Designing a minibinder against a bacterial CdiA-CT RNase A domain

The starting design is a 91-residue minibinder that rests its second helix, its third helix and the loop between them against a largely helical patch of the target, a CdiA-CT RNase A domain-containing protein from Enterobacterales. Every structure and binding outcome here comes from computation, not experiment.

Target: MKIWGHAIRGHVGKINAQLLARFEADPKIRASSTFTDMKTADWAIGNGVAANQDKISAFMAGSDTRIILNYESSTNIGRVIYKGQTKSIDSNKVVIVIDKDPLMPNGYRIQTAYPR

Starting design: NRKSVRKKLELIIYNLVKQLEGVLSKKDRKKVAKAIAEMLGLDEIDDDIEMSEEGMRAIRRAMRRAMRRYLKENFGIKFEFEEEEEEEEEE

Co-folded model of the target and the binder:
């Protein structure tokens, strides 16, 4: 399990019941999603970070404390339920939220990540 | 209370479907239970799923909403399920 495993655990291996329950717990969210499993999440996030290295480098040189990255995989990596729906849709798109973190060796951490 | 998440969810479905006695035939109640279980992904539960009591309450509300919608769309029935009172944990 990668160092971000605890940060993304709420978006990994969830069943539709759990995804739907999220709308009940937080009525403001517009979508509820899950990676298929932790191995898939690790792969998708690793590739997403690699694909966005130029943006991460610019982010680290700048003054912003948070960047939101997008990555489109060649394969489905999870499922999304949109508010008002009960059926999930397969997804190959990943959102990765990165915060600066001087305690990390590379100066940033994965704050969260999820399919969209 | 250390029942598996699968068994807790199955119990919730059972209790909701039981309220339909006298409204739907046994055959139709079984159809409703199966449809809701499939909609909620209960057949795909991994052995490692864990859930807080708050999470279970949120799922119970989601199941009631899903079942109410299913009954309206598939049987033309507007049914109001009894809401559960808060339960105290016995120590």
């Amino acid at each position: 399990m990668k160092i971000w495993g605890h940060a993304i655990r709420g978006h990994v291996g969830k069943i539709n019941a759990q995804l739907l329950a999220r709308f009940e717990a937080d009525p403001k969210i517009r979508a509820s999603s899950t990676f298929t499993d932790m191995k898939t999440a690790d792969w998708a996030i690793g590739n997403g970070v690699a694909a966005n290295q130029d943006k991460i480098s610019a982010f680290m040189a700048g003054s912003d404390t948070r960047i939101i990255l997008n990555y489109e995989s060649s394969t489905n990596i999870g499922r999304v339920i949109y508010k008002g729906q009960t059926k999930s849709i397969d997804s190959n798109k990943v959102v990765i939220v990165i915060d600066k973190d001087p305690l990390m060796p590379n100066g940033y951490r994965i704050q969260t990540a999820y399919p969209r | 209370n250390r029942k598996s998440v699968r068994k807790k969810l199955e119990l919730i479905i059972y209790n909701l479907v039981k309220q339909l006695e006298g409204v739907l035939s046994k055959k139709d109640r079984k159809k409703v239970a199966k449809a809701i279980a499939e909609m909620l992904g209960l057949d795909e539960i991994d052995d490692d799923i864990e859930m807080s009591e708050e999470g279970m309450r949120a799922i119970r509300r989601a199941m009631r909403r899903a079942m109410r919608r299913y009954l309206k769309e598939n049987f033309g029935i507007k049914f109001e399920f009894e809401e559960e009172e808060e339960e105290e944990e016995e120590e």

In helix 2, binder M39 and L40 hydrogen-bond through the backbone to target N16 and A17. The loop lies over target I15 and Q18, while helix 3 covers target A17, L20, A21 and E24. Substitutions always belong to the binder, and each step is compared with the baseline, the best design so far.

Problem 1. I45A and M51F alter the loop, where I45 touches target I15 and M51 touches target Q18. If built, would this variant be expected to outbind the baseline?

Solution. Most likely, yes, and both substitutions are kept. A45 has no lasting contact, but F51 reaches target I15 as well as Q18, and binder E44 gains a salt bridge to target R79. Position 51 may be taking over the nonpolar cover of I15, though neither substitution is tested alone.

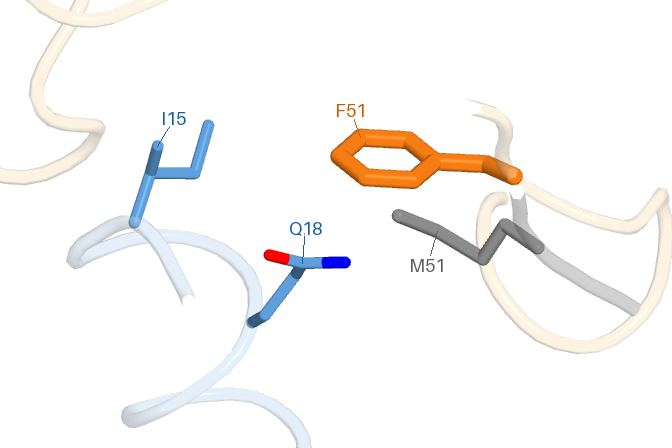
M51F beside target I15 and Q18, with the old side chain gray, the new one orange and target residues blue. These views use one predicted model apiece and draw its polar contacts as dashes; the description keeps to bonds found in a majority of the models.

Problem 2. L40Y replaces the helix 2 leucine lying on target A17, and R69I replaces a helix 3 arginine that grazes target G84. Where does the variant stand in predicted binding?

Solution. Far behind the baseline, with no reliable placement on the target. A hydroxyl may be unwelcome against nonpolar A17, but the loss of the arginine could also matter.

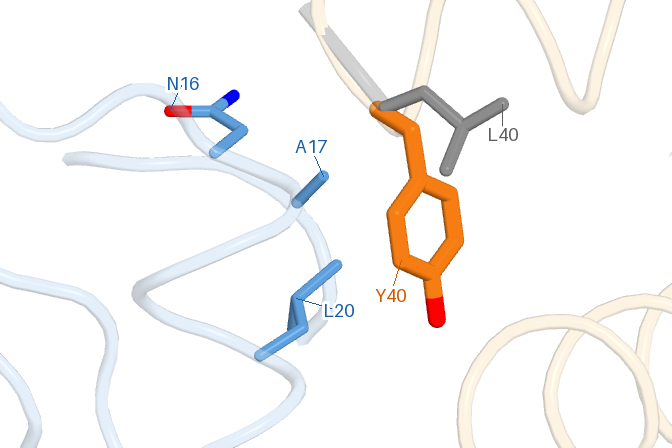
L40Y with target N16, A17 and L20.

Problem 3. E38, in helix 2, only brushes target N16. Suppose E38Y were present: would predicted binding be poorer?

Solution. Yes, poorer, and the binding geometry becomes uncertain. So faint a contact explains little; a charged side chain may simply suit this edge better than a ring.

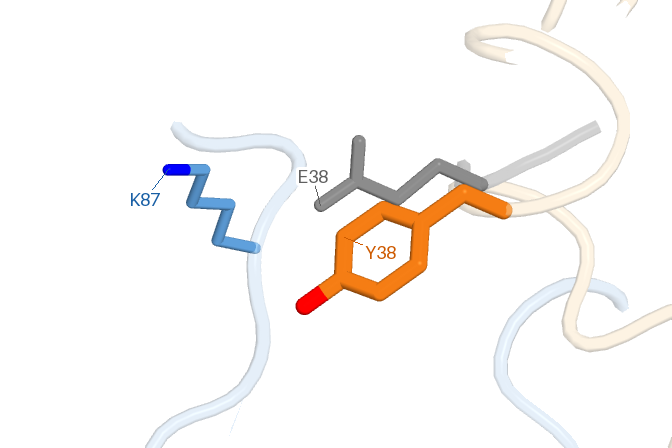
E38Y with target K87.

Problem 4. Loop residue E44 forms a salt bridge with target R79. Does E44Y undermine the baseline's predicted binding?

Solution. Yes, severely, and no convincing complex emerges. Tyrosine lacks the negative charge that complements arginine, a plausible cause.

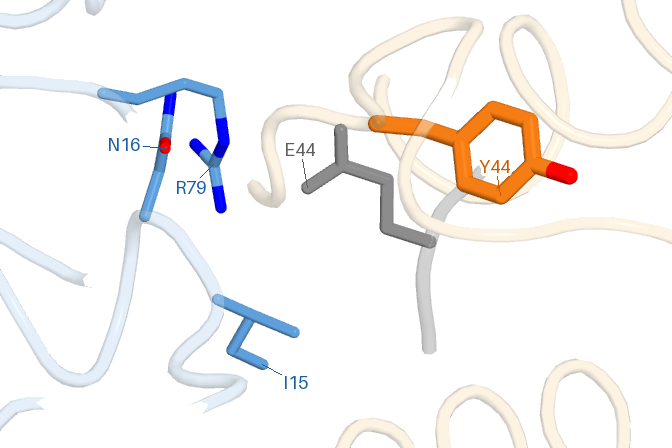
E44Y with target I15, N16 and R79.

Problem 5. E50Y changes a loop residue that skims target Q18, and I59K changes a helix 3 residue resting on target A17. Would this variant be expected to beat the baseline?

Solution. Probably not; it falls far short and has no dependable pose. Pressing a charged lysine against alanine is likely costly, although the tyrosine may share the blame.

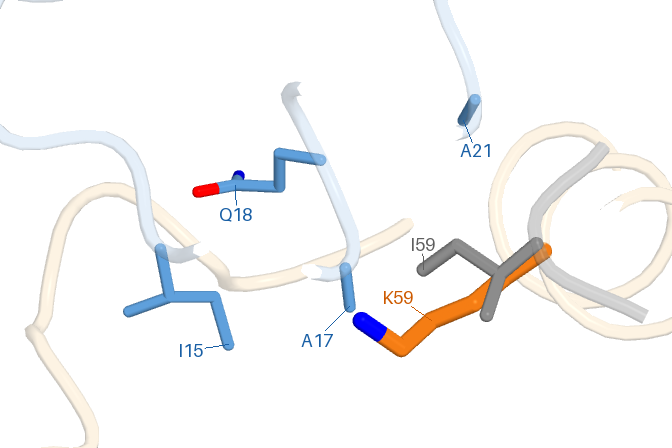
I59K, overlaid on the earlier design's pose, with target I15, A17, Q18 and A21.

Problem 6. E44M puts a flexible, uncharged side chain in place of the loop glutamate paired with target R79. Where does it stand in predicted binding?

Solution. Far behind, without a trustworthy pose. Since a slender chain fares as badly as a ring, the missing carboxylate is a likelier cause than bulk.

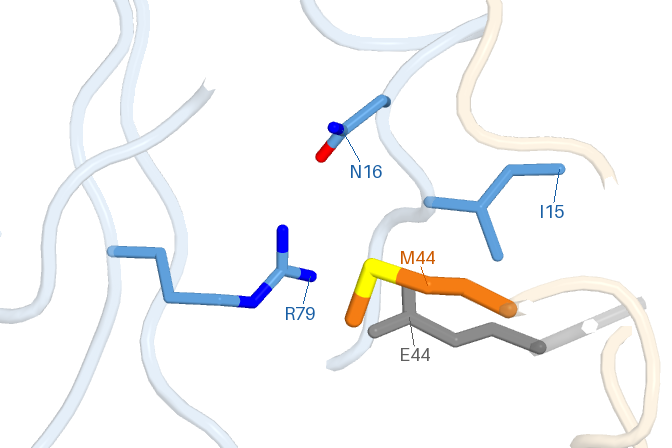
E44M with target I15, N16 and R79.

Problem 7. L9, in helix 1, lightly touches target I15 and A17, and loop residue F51 lies against target I15 and Q18. With L9F and F51Y, would predicted binding be poorer?

Solution. Yes, and the binder's placement is unclear. The ring at 9 may crowd its neighbors, or the hydroxyl at 51 may sit badly near I15; this step cannot separate the two.

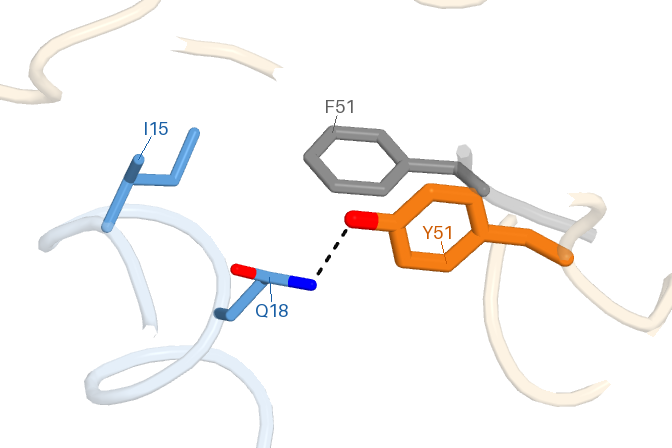
F51Y with target I15 and Q18.

Problem 8. L40, in helix 2, packs against target A17 and shares a backbone hydrogen bond with it. Does L40F undermine predicted binding?

Solution. No, it improves it greatly and joins the baseline. F40 keeps both interactions and extends to target L20, so the ring probably fills nonpolar space that leucine leaves open. Nearby, binder M39 regains its hydrogen bond to target N16, and binder I59 again touches target A21. The E44 salt bridge drops out, so that pairing alone may not explain the value of the glutamate.

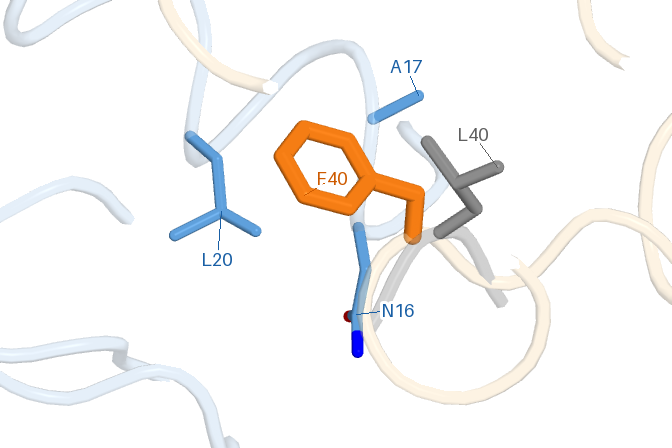
L40F with target N16, A17 and L20.

Problem 9. F40Y adds a hydroxyl to the helix 2 ring covering target A17 and L20. Would this variant be expected to outbind the baseline?

Solution. Probably not; it falls far short, with no credible binding mode. The hydroxyl is the only difference, which suggests that this spot offers it no room or no hydrogen-bond partner. The same problem could account for step 2.

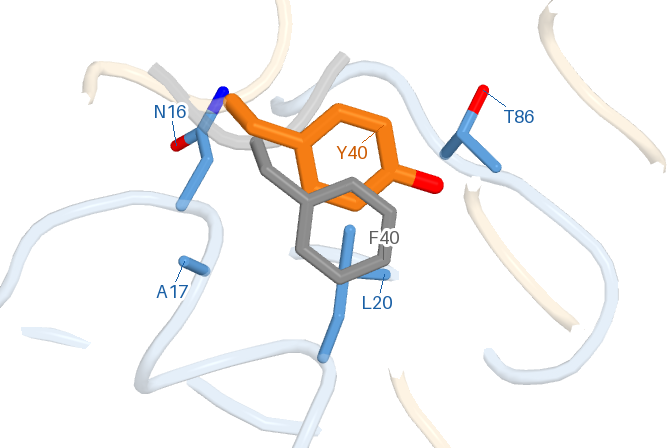
F40Y with target N16, A17, L20 and T86.

Problem 10. M39, in helix 2, touches target T86 and has a backbone hydrogen bond to target N16, while A58, in helix 3, sits on target A21. Where does a variant with M39I and A58L stand in predicted binding?

Solution. Ahead, so both are carried forward. I39 keeps the methionine's contacts, and L58 shifts onto target E24 and A25, while binder I49 loses target I15 and binder I59 loses target A21. Leucine's reach along the target helix may help, as may the stiffer isoleucine, but the credit cannot be divided.

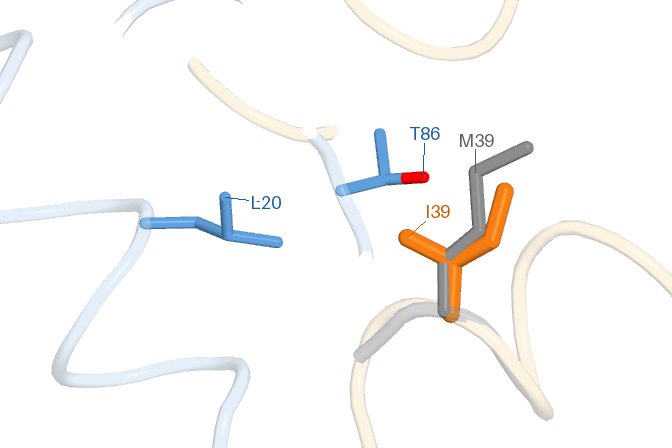
M39I with target L20 and T86.

Problem 11. A37, in helix 2, makes no persistent contact with the target. Suppose A37Y were present: would predicted binding be poorer?

Solution. No, about as good as before, and the baseline stays. Binder I49 recovers target I15, but Y37 itself stays clear of the target, probably why its bulk matters little.

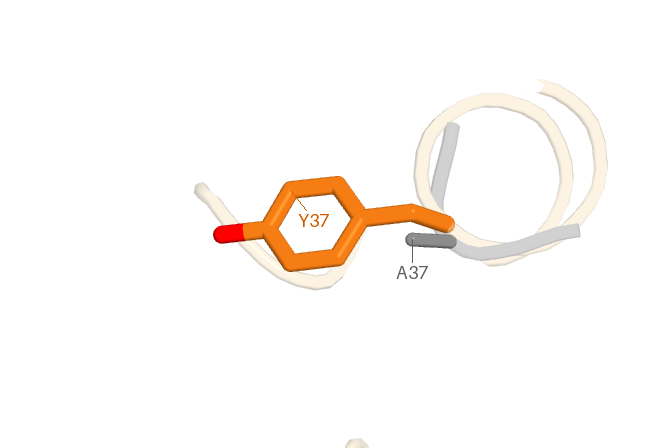
A37Y, with no target residue close enough to draw.

Problem 12. Loop residue F51 now packs only against target Q18. Does F51L undermine predicted binding?

Solution. No, it builds on it, and leucine is kept. L51 still touches Q18, while binder E44 recovers its salt bridge to target R79 and binder I49 returns to target I15. The smaller nonpolar side chain may let the whole loop settle more snugly.

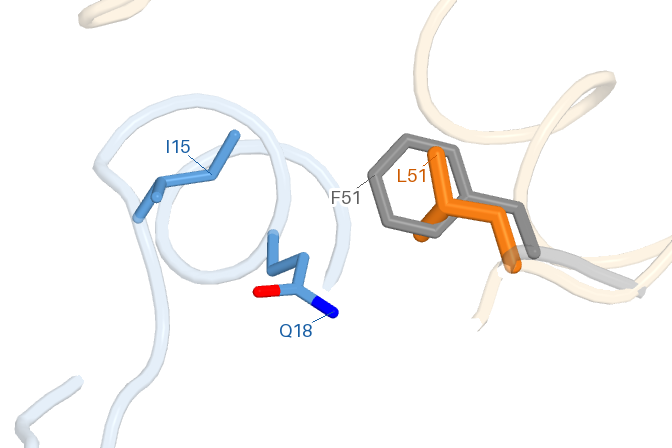
F51L with target I15 and Q18.

Problem 13. K18G changes a helix 1 lysine with no regular target contact, and L51F changes the loop leucine on target Q18. Would the pair be expected to beat the baseline?

Solution. Probably not; it falls short. F51 still meets Q18, and G18 stays off the target. Reversing step 12 could be explanation enough, though glycine may also loosen the helix.

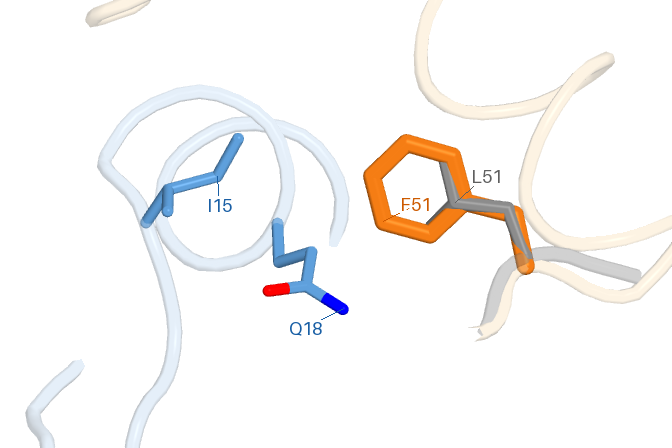
L51F with target I15 and Q18.

Problem 14. L58W enlarges the helix 3 residue lying on target E24 and A25. Where does the variant stand in predicted binding?

Solution. Far behind, with no well-defined pose. The broad, rigid indole is probably too large to fit where the two helices meet.

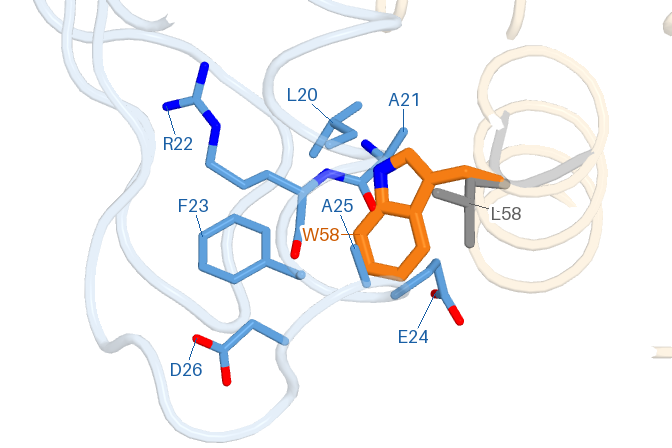
L58W, overlaid on the earlier design's pose, with target L20 through D26.

Problem 15. Helix 1 residue L9 just reaches target I15 and A17. Suppose L9W were present: would predicted binding be poorer?

Solution. Yes, much poorer, and the complex is unreliable. Tryptophan may crowd the interface or the binder's own core, a reading that also fits L9F in step 7.

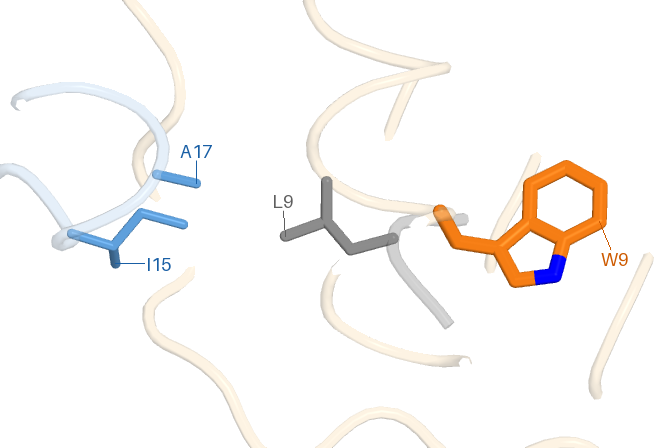
L9W with target I15 and A17.

Problem 16. D43E lengthens a loop residue with no consistent target contact, and L51F replaces the leucine against target Q18. Does the pair undermine predicted binding?

Solution. Yes, heavily, leaving the pose in doubt. Earlier designs bearing F51 are placed on the target successfully, so D43E or the combination is suspect. The contacts offer no explanation, though aspartate may help shape the loop.

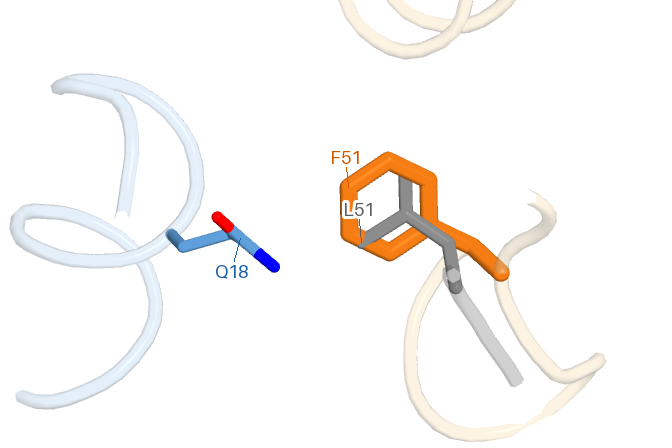
L51F, overlaid on the earlier design's pose, with target Q18.

Problem 17. I12D changes a helix 1 isoleucine that has no stable contact with the target. Would this variant be expected to outbind the baseline?

Solution. Probably not; it falls far short and finds no firm pose. No lost contact accounts for this. Aspartate is charged and a poor helix former, so it may disturb the binder's own fold.

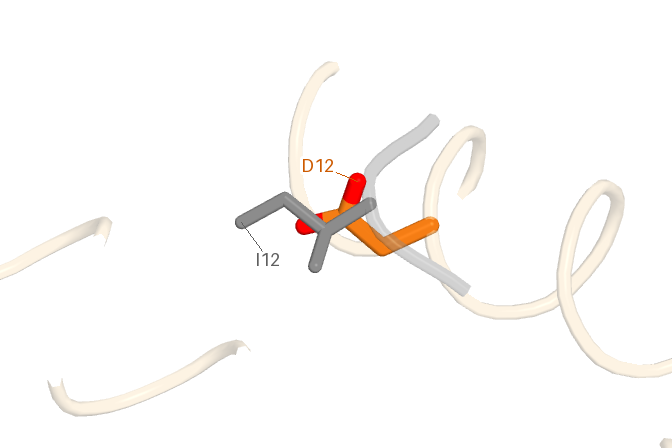
I12D, with no target residue near enough to show.

The best design overall is the one from step 12, carrying M39I, L40F, I45A, M51L and A58L. Its interface is modelled with confidence, and its predicted binding is far better than that of the start.

Final design: NRKSVRKKLELIIYNLVKQLEGVLSKKDRKKVAKAIAEIFGLDEADDDIELSEEGMRLIRRAMRRAMRRYLKENFGIKFEFEEEEEEEEEE

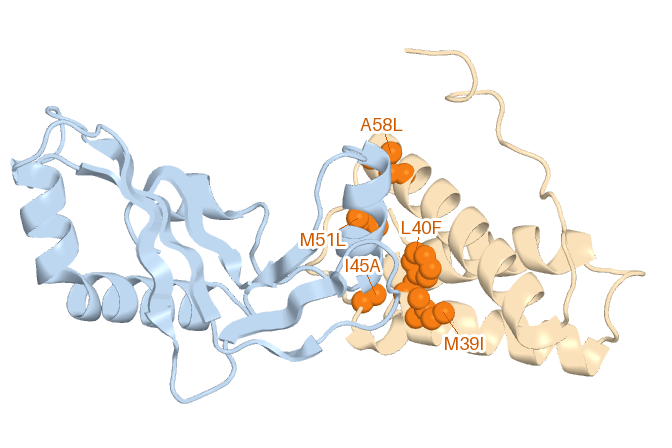
The final complex, with the target pale blue, the binder pale orange and side chains that differ from the start as orange spheres.

For this target, the predictions favor a closely fitted nonpolar center with charged residues around it. The clearest preference is phenylalanine at binder position 40, covering target A17 and L20, with backbone hydrogen bonds from this end of helix 2 to target N16 and A17. Aliphatic side chains complete the center: binder I39 on target T86, I49 on target I15, L51 on target Q18, L58 on target E24 and A25, I59 on target A17, and A62 on target L20. At the rim, the favored design pairs binder E44 with target R79, sets binder R61 and R65 against target E24, and hydrogen-bonds binder R69 to the backbone of target G84.

The predictions disfavor tyrosine at binder positions 38 and 40, uncharged replacements for E44, tryptophan at 9 or 58, and aspartate at 12, and they prefer leucine to phenylalanine at 51. Lysine at 59 and glutamate at 43 also warrant caution, although each is seen only alongside another substitution.